Target, UPF0342 protein STRDD12_00007 from Streptococcus: MSVNVYDLANALERGLRQLPEYQAVKDAKAAIQADEAAQAILTEFLHLQEHFQQAMATGQMPTEADQSAMAAVSEKIEGNPLVKAYFDQQQRLGVYIQDIEGIIFKPLQELMQND

Starting nanobody (VHH), numbered sequentially along the chain: EVQLVESGGGLVQAGGSLRLSCAASGSIPSSYIMGWYRQAPGKQRVVVASIENPYFRWYSNSVKGRFTISRDNAKNTVYLQMNSLKPEDTAVYYCWLEKKEGEDYWGQGTQVTVSS

Predicted starting complex, target first:
Amino acid sequence: MSVNVYDLANALERGLRQLPEYQAVKDAKAAIQADEAAQAILTEFLHLQEHFQQAMATGQMPTEADQSAMAAVSEKIEGNPLVKAYFDQQQRLGVYIQDIEGIIFKPLQELMQND
Amino acid sequence: EVQLVESGGGLVQAGGSLRLSCAASGSIPSSYIMGWYRQAPGKQRVVVASIENPYFRWYSNSVKGRFTISRDNAKNTVYLQMNSLKPEDTAVYYCWLEKKEGEDYWGQGTQVTVSS
Repeated sequence: MSVNVYDLANALERGLRQLPEYQAVKDAKAAIQADEAAQAILTEFLHLQEHFQQAMATGQMPTEADQSAMAAVSEKIEGNPLVKAYFDQQQRLGVYIQDIEGIIFKPLQELMQND
Repeated sequence: EVQLVESGGGLVQAGGSLRLSCAASGSIPSSYIMGWYRQAPGKQRVVVASIENPYFRWYSNSVKGRFTISRDNAKNTVYLQMNSLKPEDTAVYYCWLEKKEGEDYWGQGTQVTVSS
């Protein structure tokens, strides 16, 4: 038997690009890229997220200034319809992707359980 | 002072799911980070996940993609949704809150046991 699982994976990748959830994220990102205020908020968020990730990974707590900046950018996200929509759509797509990952990993999980 | 009360631990088979809860009460600060540590038998307590707000969450590499931390500010409660559990996840899970550098609060711990 010769199933080419890479062909199936490529077909899945193409299918994911056709999802309404995928297109919604793509459209929201394009709207941000066309708006300087939204771009600035997203850029600020990405820098703070990287800093937060690195601090937690090394066991260092974010400073009070860092915590204030994270709270402030979060309020800017909530107050900008373009950035808010982007994060809302990403969350929806993320749930879909997580479901797909569960299906893909099921054979490995079954082997590890030894049922 | 701040009190933390965990719940939701228990025994589950590998591949299963559990949801931990931690309710904070007392003198809750306006700015704080909450999260979960775990301690396996004979090992040091290690951080599992933390959350400042919904846009700023962190996960250790051992739990990324399987665990989700969330927070209900109205109830001052943090949750840890644990999916695809493995025997290696067996530990006492501690809720933790830090209001500023050096001021930590800990819950009593809840046992999670994952059988193979």

All structures here were modeled and all binding outcomes predicted from them, not measured.

## Candidate 1: I33L

With I33L in place, the binder appeared to outbind the starting design. Isoleucine at this CDR1 position had packed against target M61, P62 and Q67. Leucine kept P62 and traded the others for target F52, while binder E52 and E98 picked up Q67 through packing and a hydrogen bond, respectively. Branching farther from the backbone may have helped leucine reach the aromatic ring. This design became the incumbent.

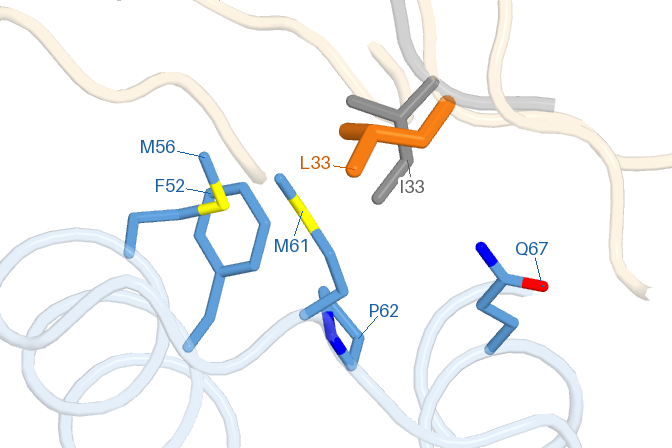
I33L near target F52, M61, P62 and Q67, with the old side chain gray, the new one orange and target residues blue. These views use one predicted model apiece and draw its polar contacts as dashes; the text goes by what most predictions agree on, which may be fewer bonds.

## Candidate 2: Y55I

For the Y55I variant, predicted binding deteriorated sharply. The CDR2 tyrosine had lain against target F45, S74, I77, E78 and F87 and hydrogen-bonded to E78. With isoleucine, no reliable pose emerged. A shorter aliphatic side chain presumably could replace neither the broad ring nor its polar tip.

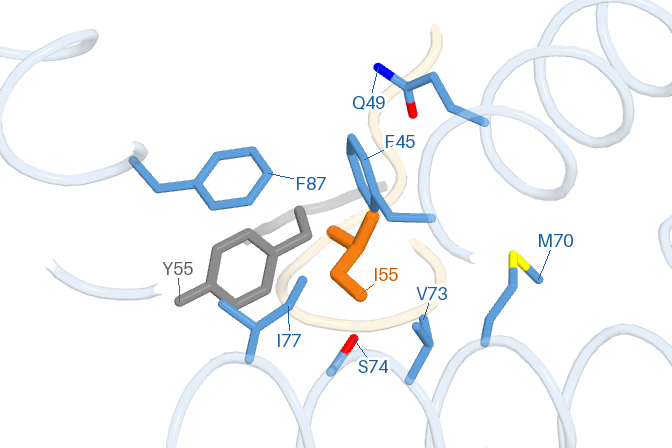
Y55I laid onto the earlier pose, near target F45, S74, I77 and F87.

## Candidate 3: N53P

The model indicated that N53P greatly weakened the interface. The CDR2 asparagine had hydrogen-bonded to target S74, whereas proline made no lasting contact. Binder R57 switched its backbone hydrogen bond from target Q53 to Q49, and binder E52 and E98 lost their packing on target Q67 and M61. Losing the polar link probably mattered, and proline's rigidity may also have strained the loop.

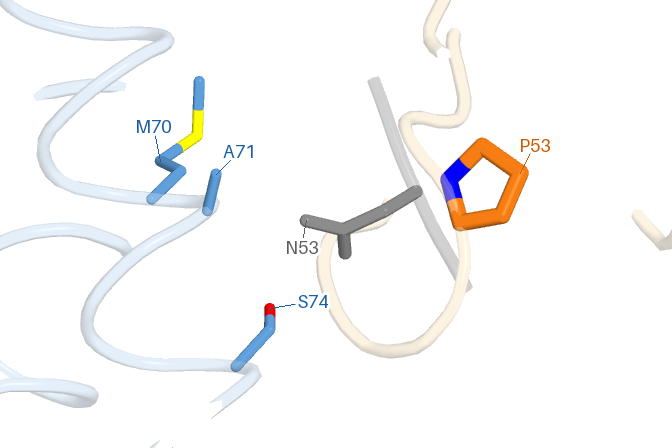
N53P beside target M70, A71 and S74.

## Candidate 4: F56W

When F56W was evaluated, it was predicted to bind far more weakly than the incumbent. Phenylalanine in CDR2 had nestled among target F45, L48, Q49, F52, M70 and V73, a largely hydrophobic site. The tryptophan variant could not be placed with confidence, suggesting that the site had no room for a larger ring.

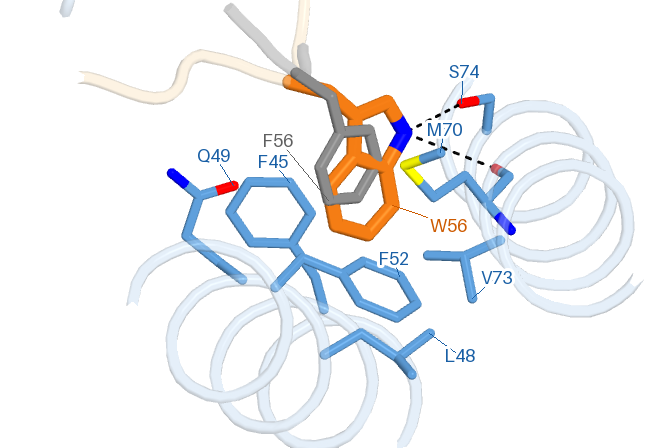
F56W among target F45, L48, Q49, F52, M70 and V73.

## Candidate 5: E52F

Under E52F, predicted binding was better. Glutamate at this CDR2 position had rested on target Q67 and M70. Phenylalanine kept both and added A71, although binder E98 lost its hydrogen bond to Q67. A nonpolar ring probably suited the methionine and alanine surface better than a carboxylate, which is costly to strip of water. The new incumbent carried I33L and E52F.

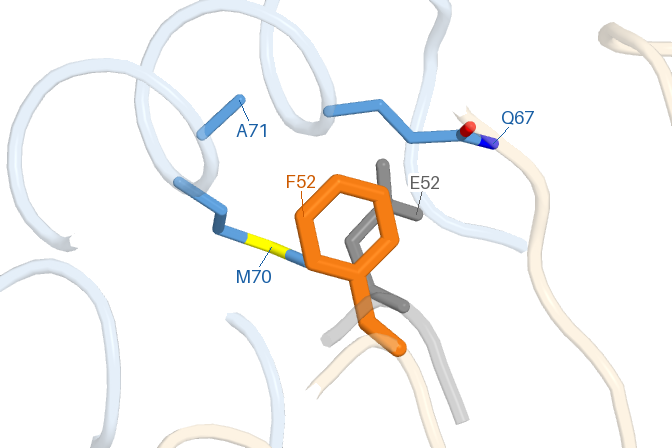
E52F against target Q67, M70 and A71.

## Candidate 6: R57T

With R57T in place, the binder appeared to roughly match the incumbent. This CDR2 residue had hydrogen-bonded to target Q53 through its backbone, and threonine did the same. Arginine's length and charge therefore seemed dispensable, but the mutation was not carried forward.

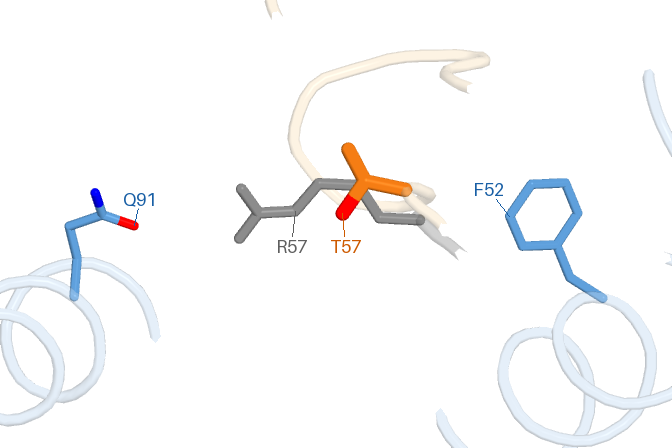
R57T with target F52 and Q91.

## Candidate 7: E98R

For the E98R variant, binding probably persisted about unchanged. Both glutamate and arginine at this CDR3 position packed against target M61, and binder S50 gained contact with target M56. Tolerance of the charge reversal suggested that the contact relied on the side chain's hydrocarbon stem. The incumbent kept E98.

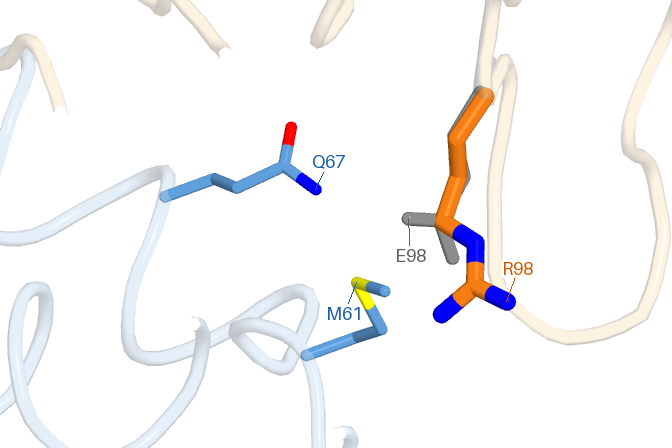
E98R near target M61 and Q67.

## Candidate 8: K99N

In the model, K99N left the interface about as strong as before. The CDR3 lysine had made no consistent contact, and asparagine only grazed target Q67. Binder S31 gained a hydrogen bond to Q67 and binder K100 met target E64, but neither brought a clear benefit. The mutation was set aside.

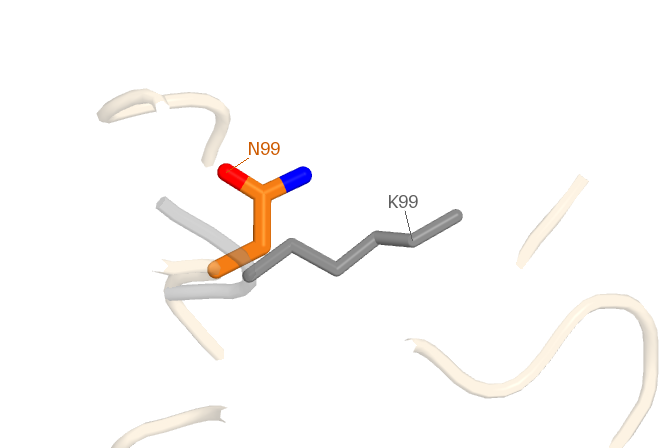
K99N, with no target residue close enough to be drawn.

## Candidate 9: Y55L

On evaluation, Y55L was predicted to bind much more weakly than the incumbent. The binder adopted a different pose, with leucine against target Q90 instead of tyrosine's site around F45, I77, E78 and F87. As with isoleucine, hydrophobicity alone seemed insufficient to hold CDR2 there.

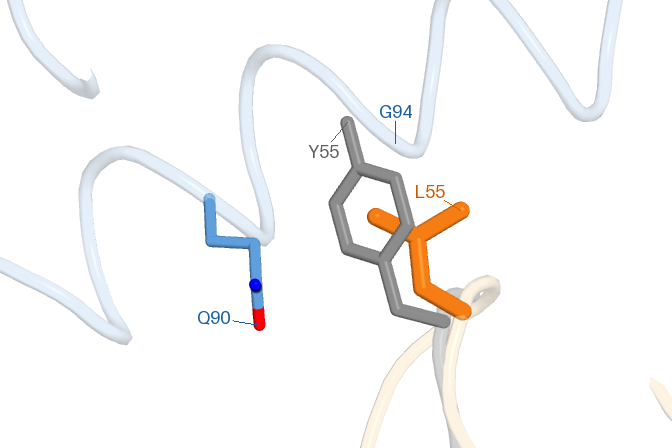
Y55L near target Q90 and G94, with the old binder laid onto the new pose.

## Candidate 10: E101Q

Under E101Q, predicted binding was essentially unaffected. The CDR3 glutamate had only brushed target T63 and E64, and glutamine made no stable contact. Elsewhere, binder S31 and the backbone of A14 gained hydrogen bonds to target Q67 and Q113, respectively, and binder S50 met target M56. Removing a negative charge near E64 might have eased repulsion, but the residue was probably too peripheral to matter. The incumbent stood.

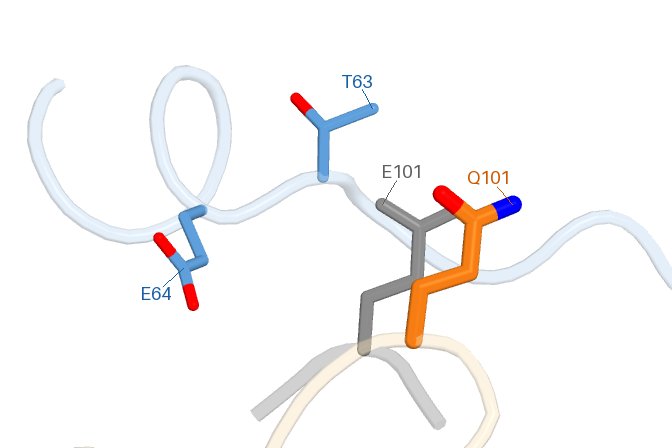
E101Q near target T63 and E64.

## Candidate 11: E101D

With E101D in place, the binder appeared to perform about as well as the incumbent. Aspartate kept the charge but lost the faint contact with target T63 and E64, while binder K100 came to rest on E64. Neither length nor charge seemed important at this position, and E101 stayed.

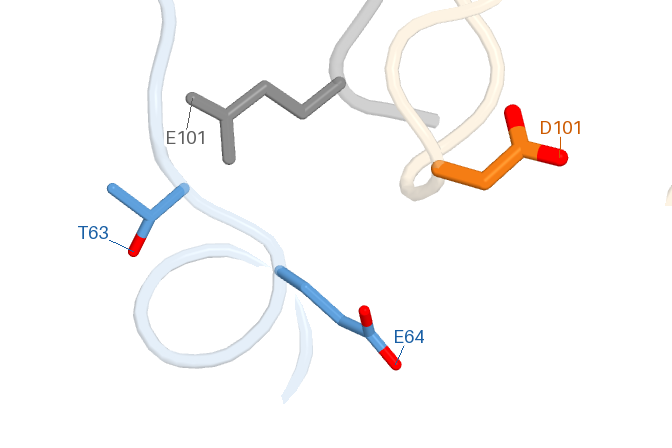
E101D near target T63 and E64.

## Candidate 12: R57I

For the R57I variant, predicted binding held about level. The backbone hydrogen bond to target Q53 survived again, and binder Y55 gained a backbone hydrogen bond to target Q49. Charged, polar and hydrophobic side chains had now performed alike here, consistent with a main-chain role. R57 was retained.

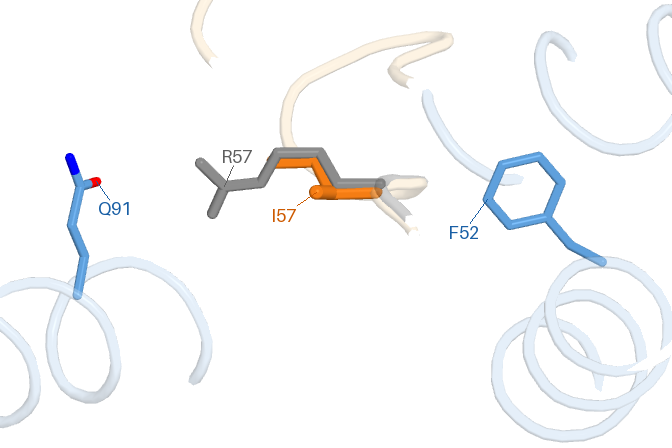
R57I with target F52 and Q91.

## Candidate 13: F56Y

According to the model, F56Y severely weakened the interface. Tyrosine kept target Q49 and F52 and gained Q53, but lost F45, L48, M70 and V73. Binder L33 and W58 also came off target F52, and binder R57 lost its backbone bond to Q53. New packing of binder V47 on target M56, and of binder F52 on target F52, did not compensate. Together with the tryptophan result, this suggested a snug nonpolar site that could not accept even an added hydroxyl.

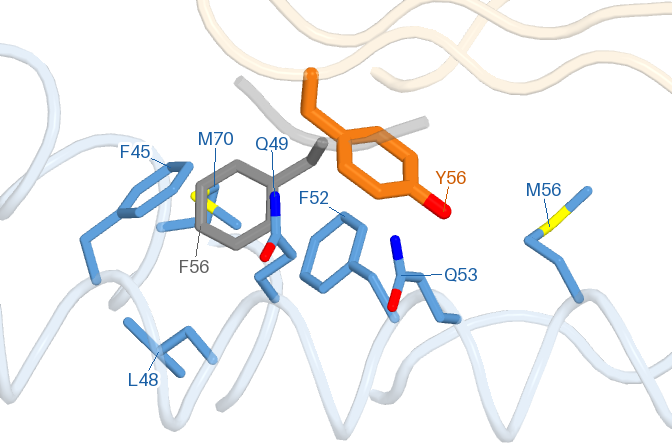
F56Y among target F45, L48, Q49, F52, Q53, M56 and M70.

## Candidate 14: Y55N

Once evaluated, Y55N was expected to bind far more weakly than the incumbent. Asparagine held none of tyrosine's contacts, and the pose shifted. Binder L33 and F56 left target F52 and binder R57 lost its bond to target Q53, while binder V47 settled on target M56 and M61. A small polar residue thus served no better than the aliphatic ones. All these replacements removed both ring and hydroxyl, so their separate contributions remained unresolved.

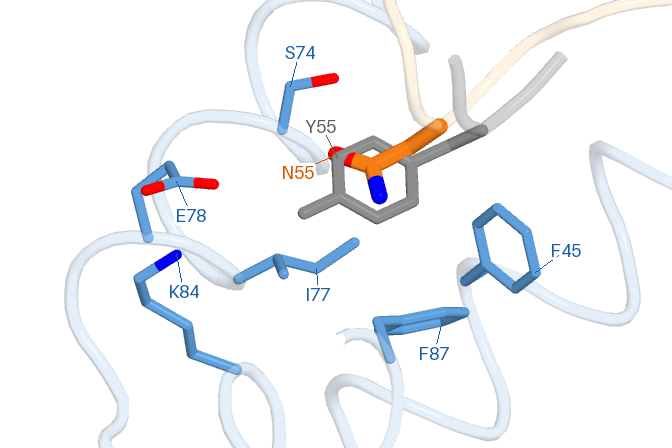
Y55N near target F45, S74, I77, E78 and F87.

## Candidate 15: W58K

Under W58K, predicted binding was much worse. The CDR2 tryptophan had covered target F52, Q53, M56 and A57. Lysine touched only Q53 and M56, in a different binding pose. A narrow, flexible, charged side chain was probably a poor substitute for a flat ring on this mostly nonpolar patch.

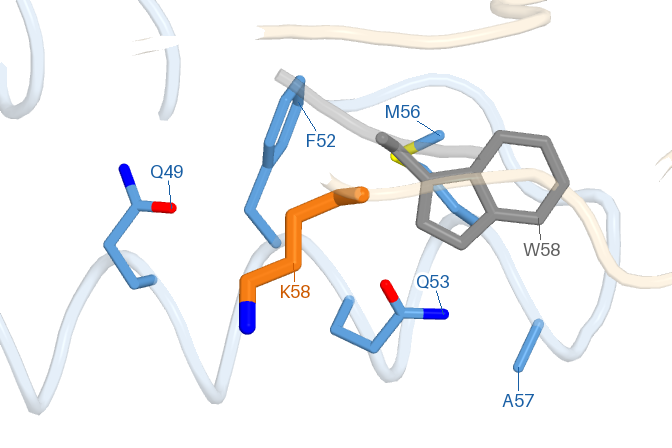
W58K beside target F52, Q53, M56 and A57.

## Candidate 16: S31A

With S31A in place, the binder appeared roughly equal to the incumbent. The CDR1 serine had only skimmed target Q67, and alanine made no persistent contact, while binder S50 gained packing on target M56. The hydroxyl seemed to contribute little, and the mutation was not adopted.

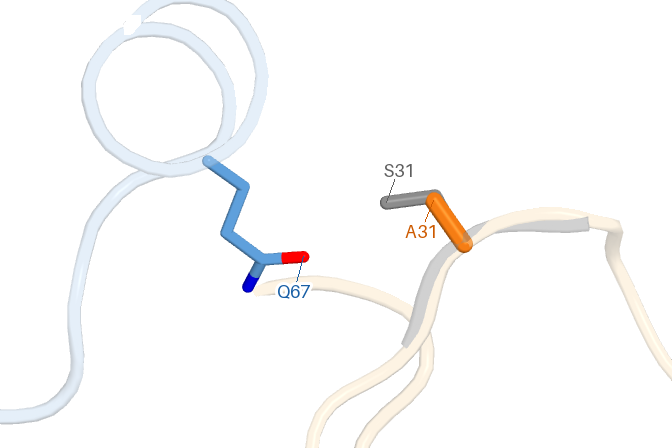
S31A near target Q67.

## Candidate 17: N53L

For the N53L variant, binding probably deteriorated. Leucine packed against target A71 but gave up the hydrogen bond to S74. Binder R57 gained a backbone bond to target Q49 and binder T68 a hydrogen bond to target Q98, while binder E98 lost target M61. Both leucine and proline removed the S74 bond and disturbed other contacts, suggesting that asparagine helped position the loop. The incumbent was unchanged.

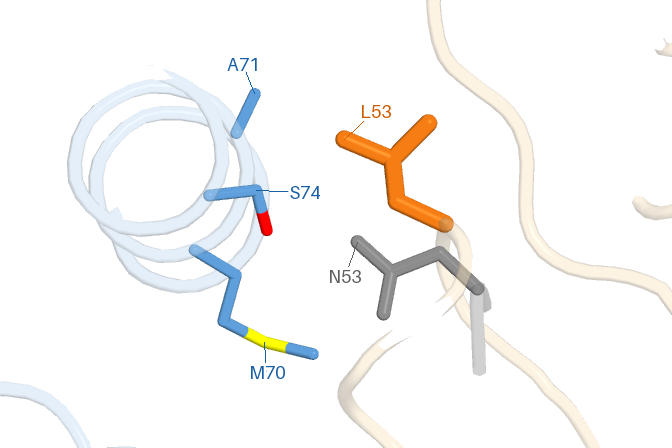
N53L beside target M70, A71 and S74.

## Final design

The best design was candidate 5, carrying I33L and E52F. It had a confidently modeled interface and was predicted to bind far better than the starting nanobody.

Final sequence: EVQLVESGGGLVQAGGSLRLSCAASGSIPSSYLMGWYRQAPGKQRVVVASIFNPYFRWYSNSVKGRFTISRDNAKNTVYLQMNSLKPEDTAVYYCWLEKKEGEDYWGQGTQVTVSS

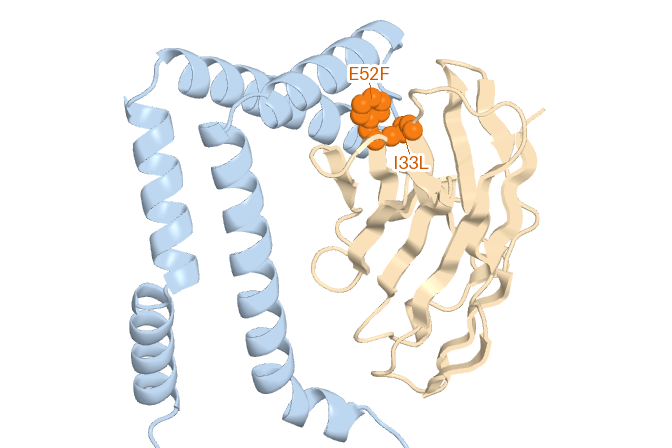
The whole final complex, with the target pale blue, the binder pale orange and the side chains changed by I33L and E52F as orange spheres.

## What the predictions favored

The predictions favored an aromatic CDR2 set against the target's helices. Binder Y55 supplied a ring for target F45, I77 and F87 and a hydrogen bond to E78. Binder F56 fitted the nonpolar site around target F45, L48, F52, M70 and V73, and binder W58 covered target F52 through A57. Beside them, binder N53 provided a polar partner for target S74.

The predicted gains came from hydrophobic fit next to that core: leucine at binder position 33 against target F52 and P62, and phenylalanine at binder position 52 against target Q67, M70 and A71. Binder positions 31, 57, 98, 99 and 101 tolerated the mutations tried without clear benefit. Binder W96 packed on target M61 but was never varied.

The changes to avoid, on these predictions, were non-aromatic residues at binder position 55, a larger or hydroxylated ring at 56, lysine at 58, and residues at 53 that gave up the hydrogen bond to target S74.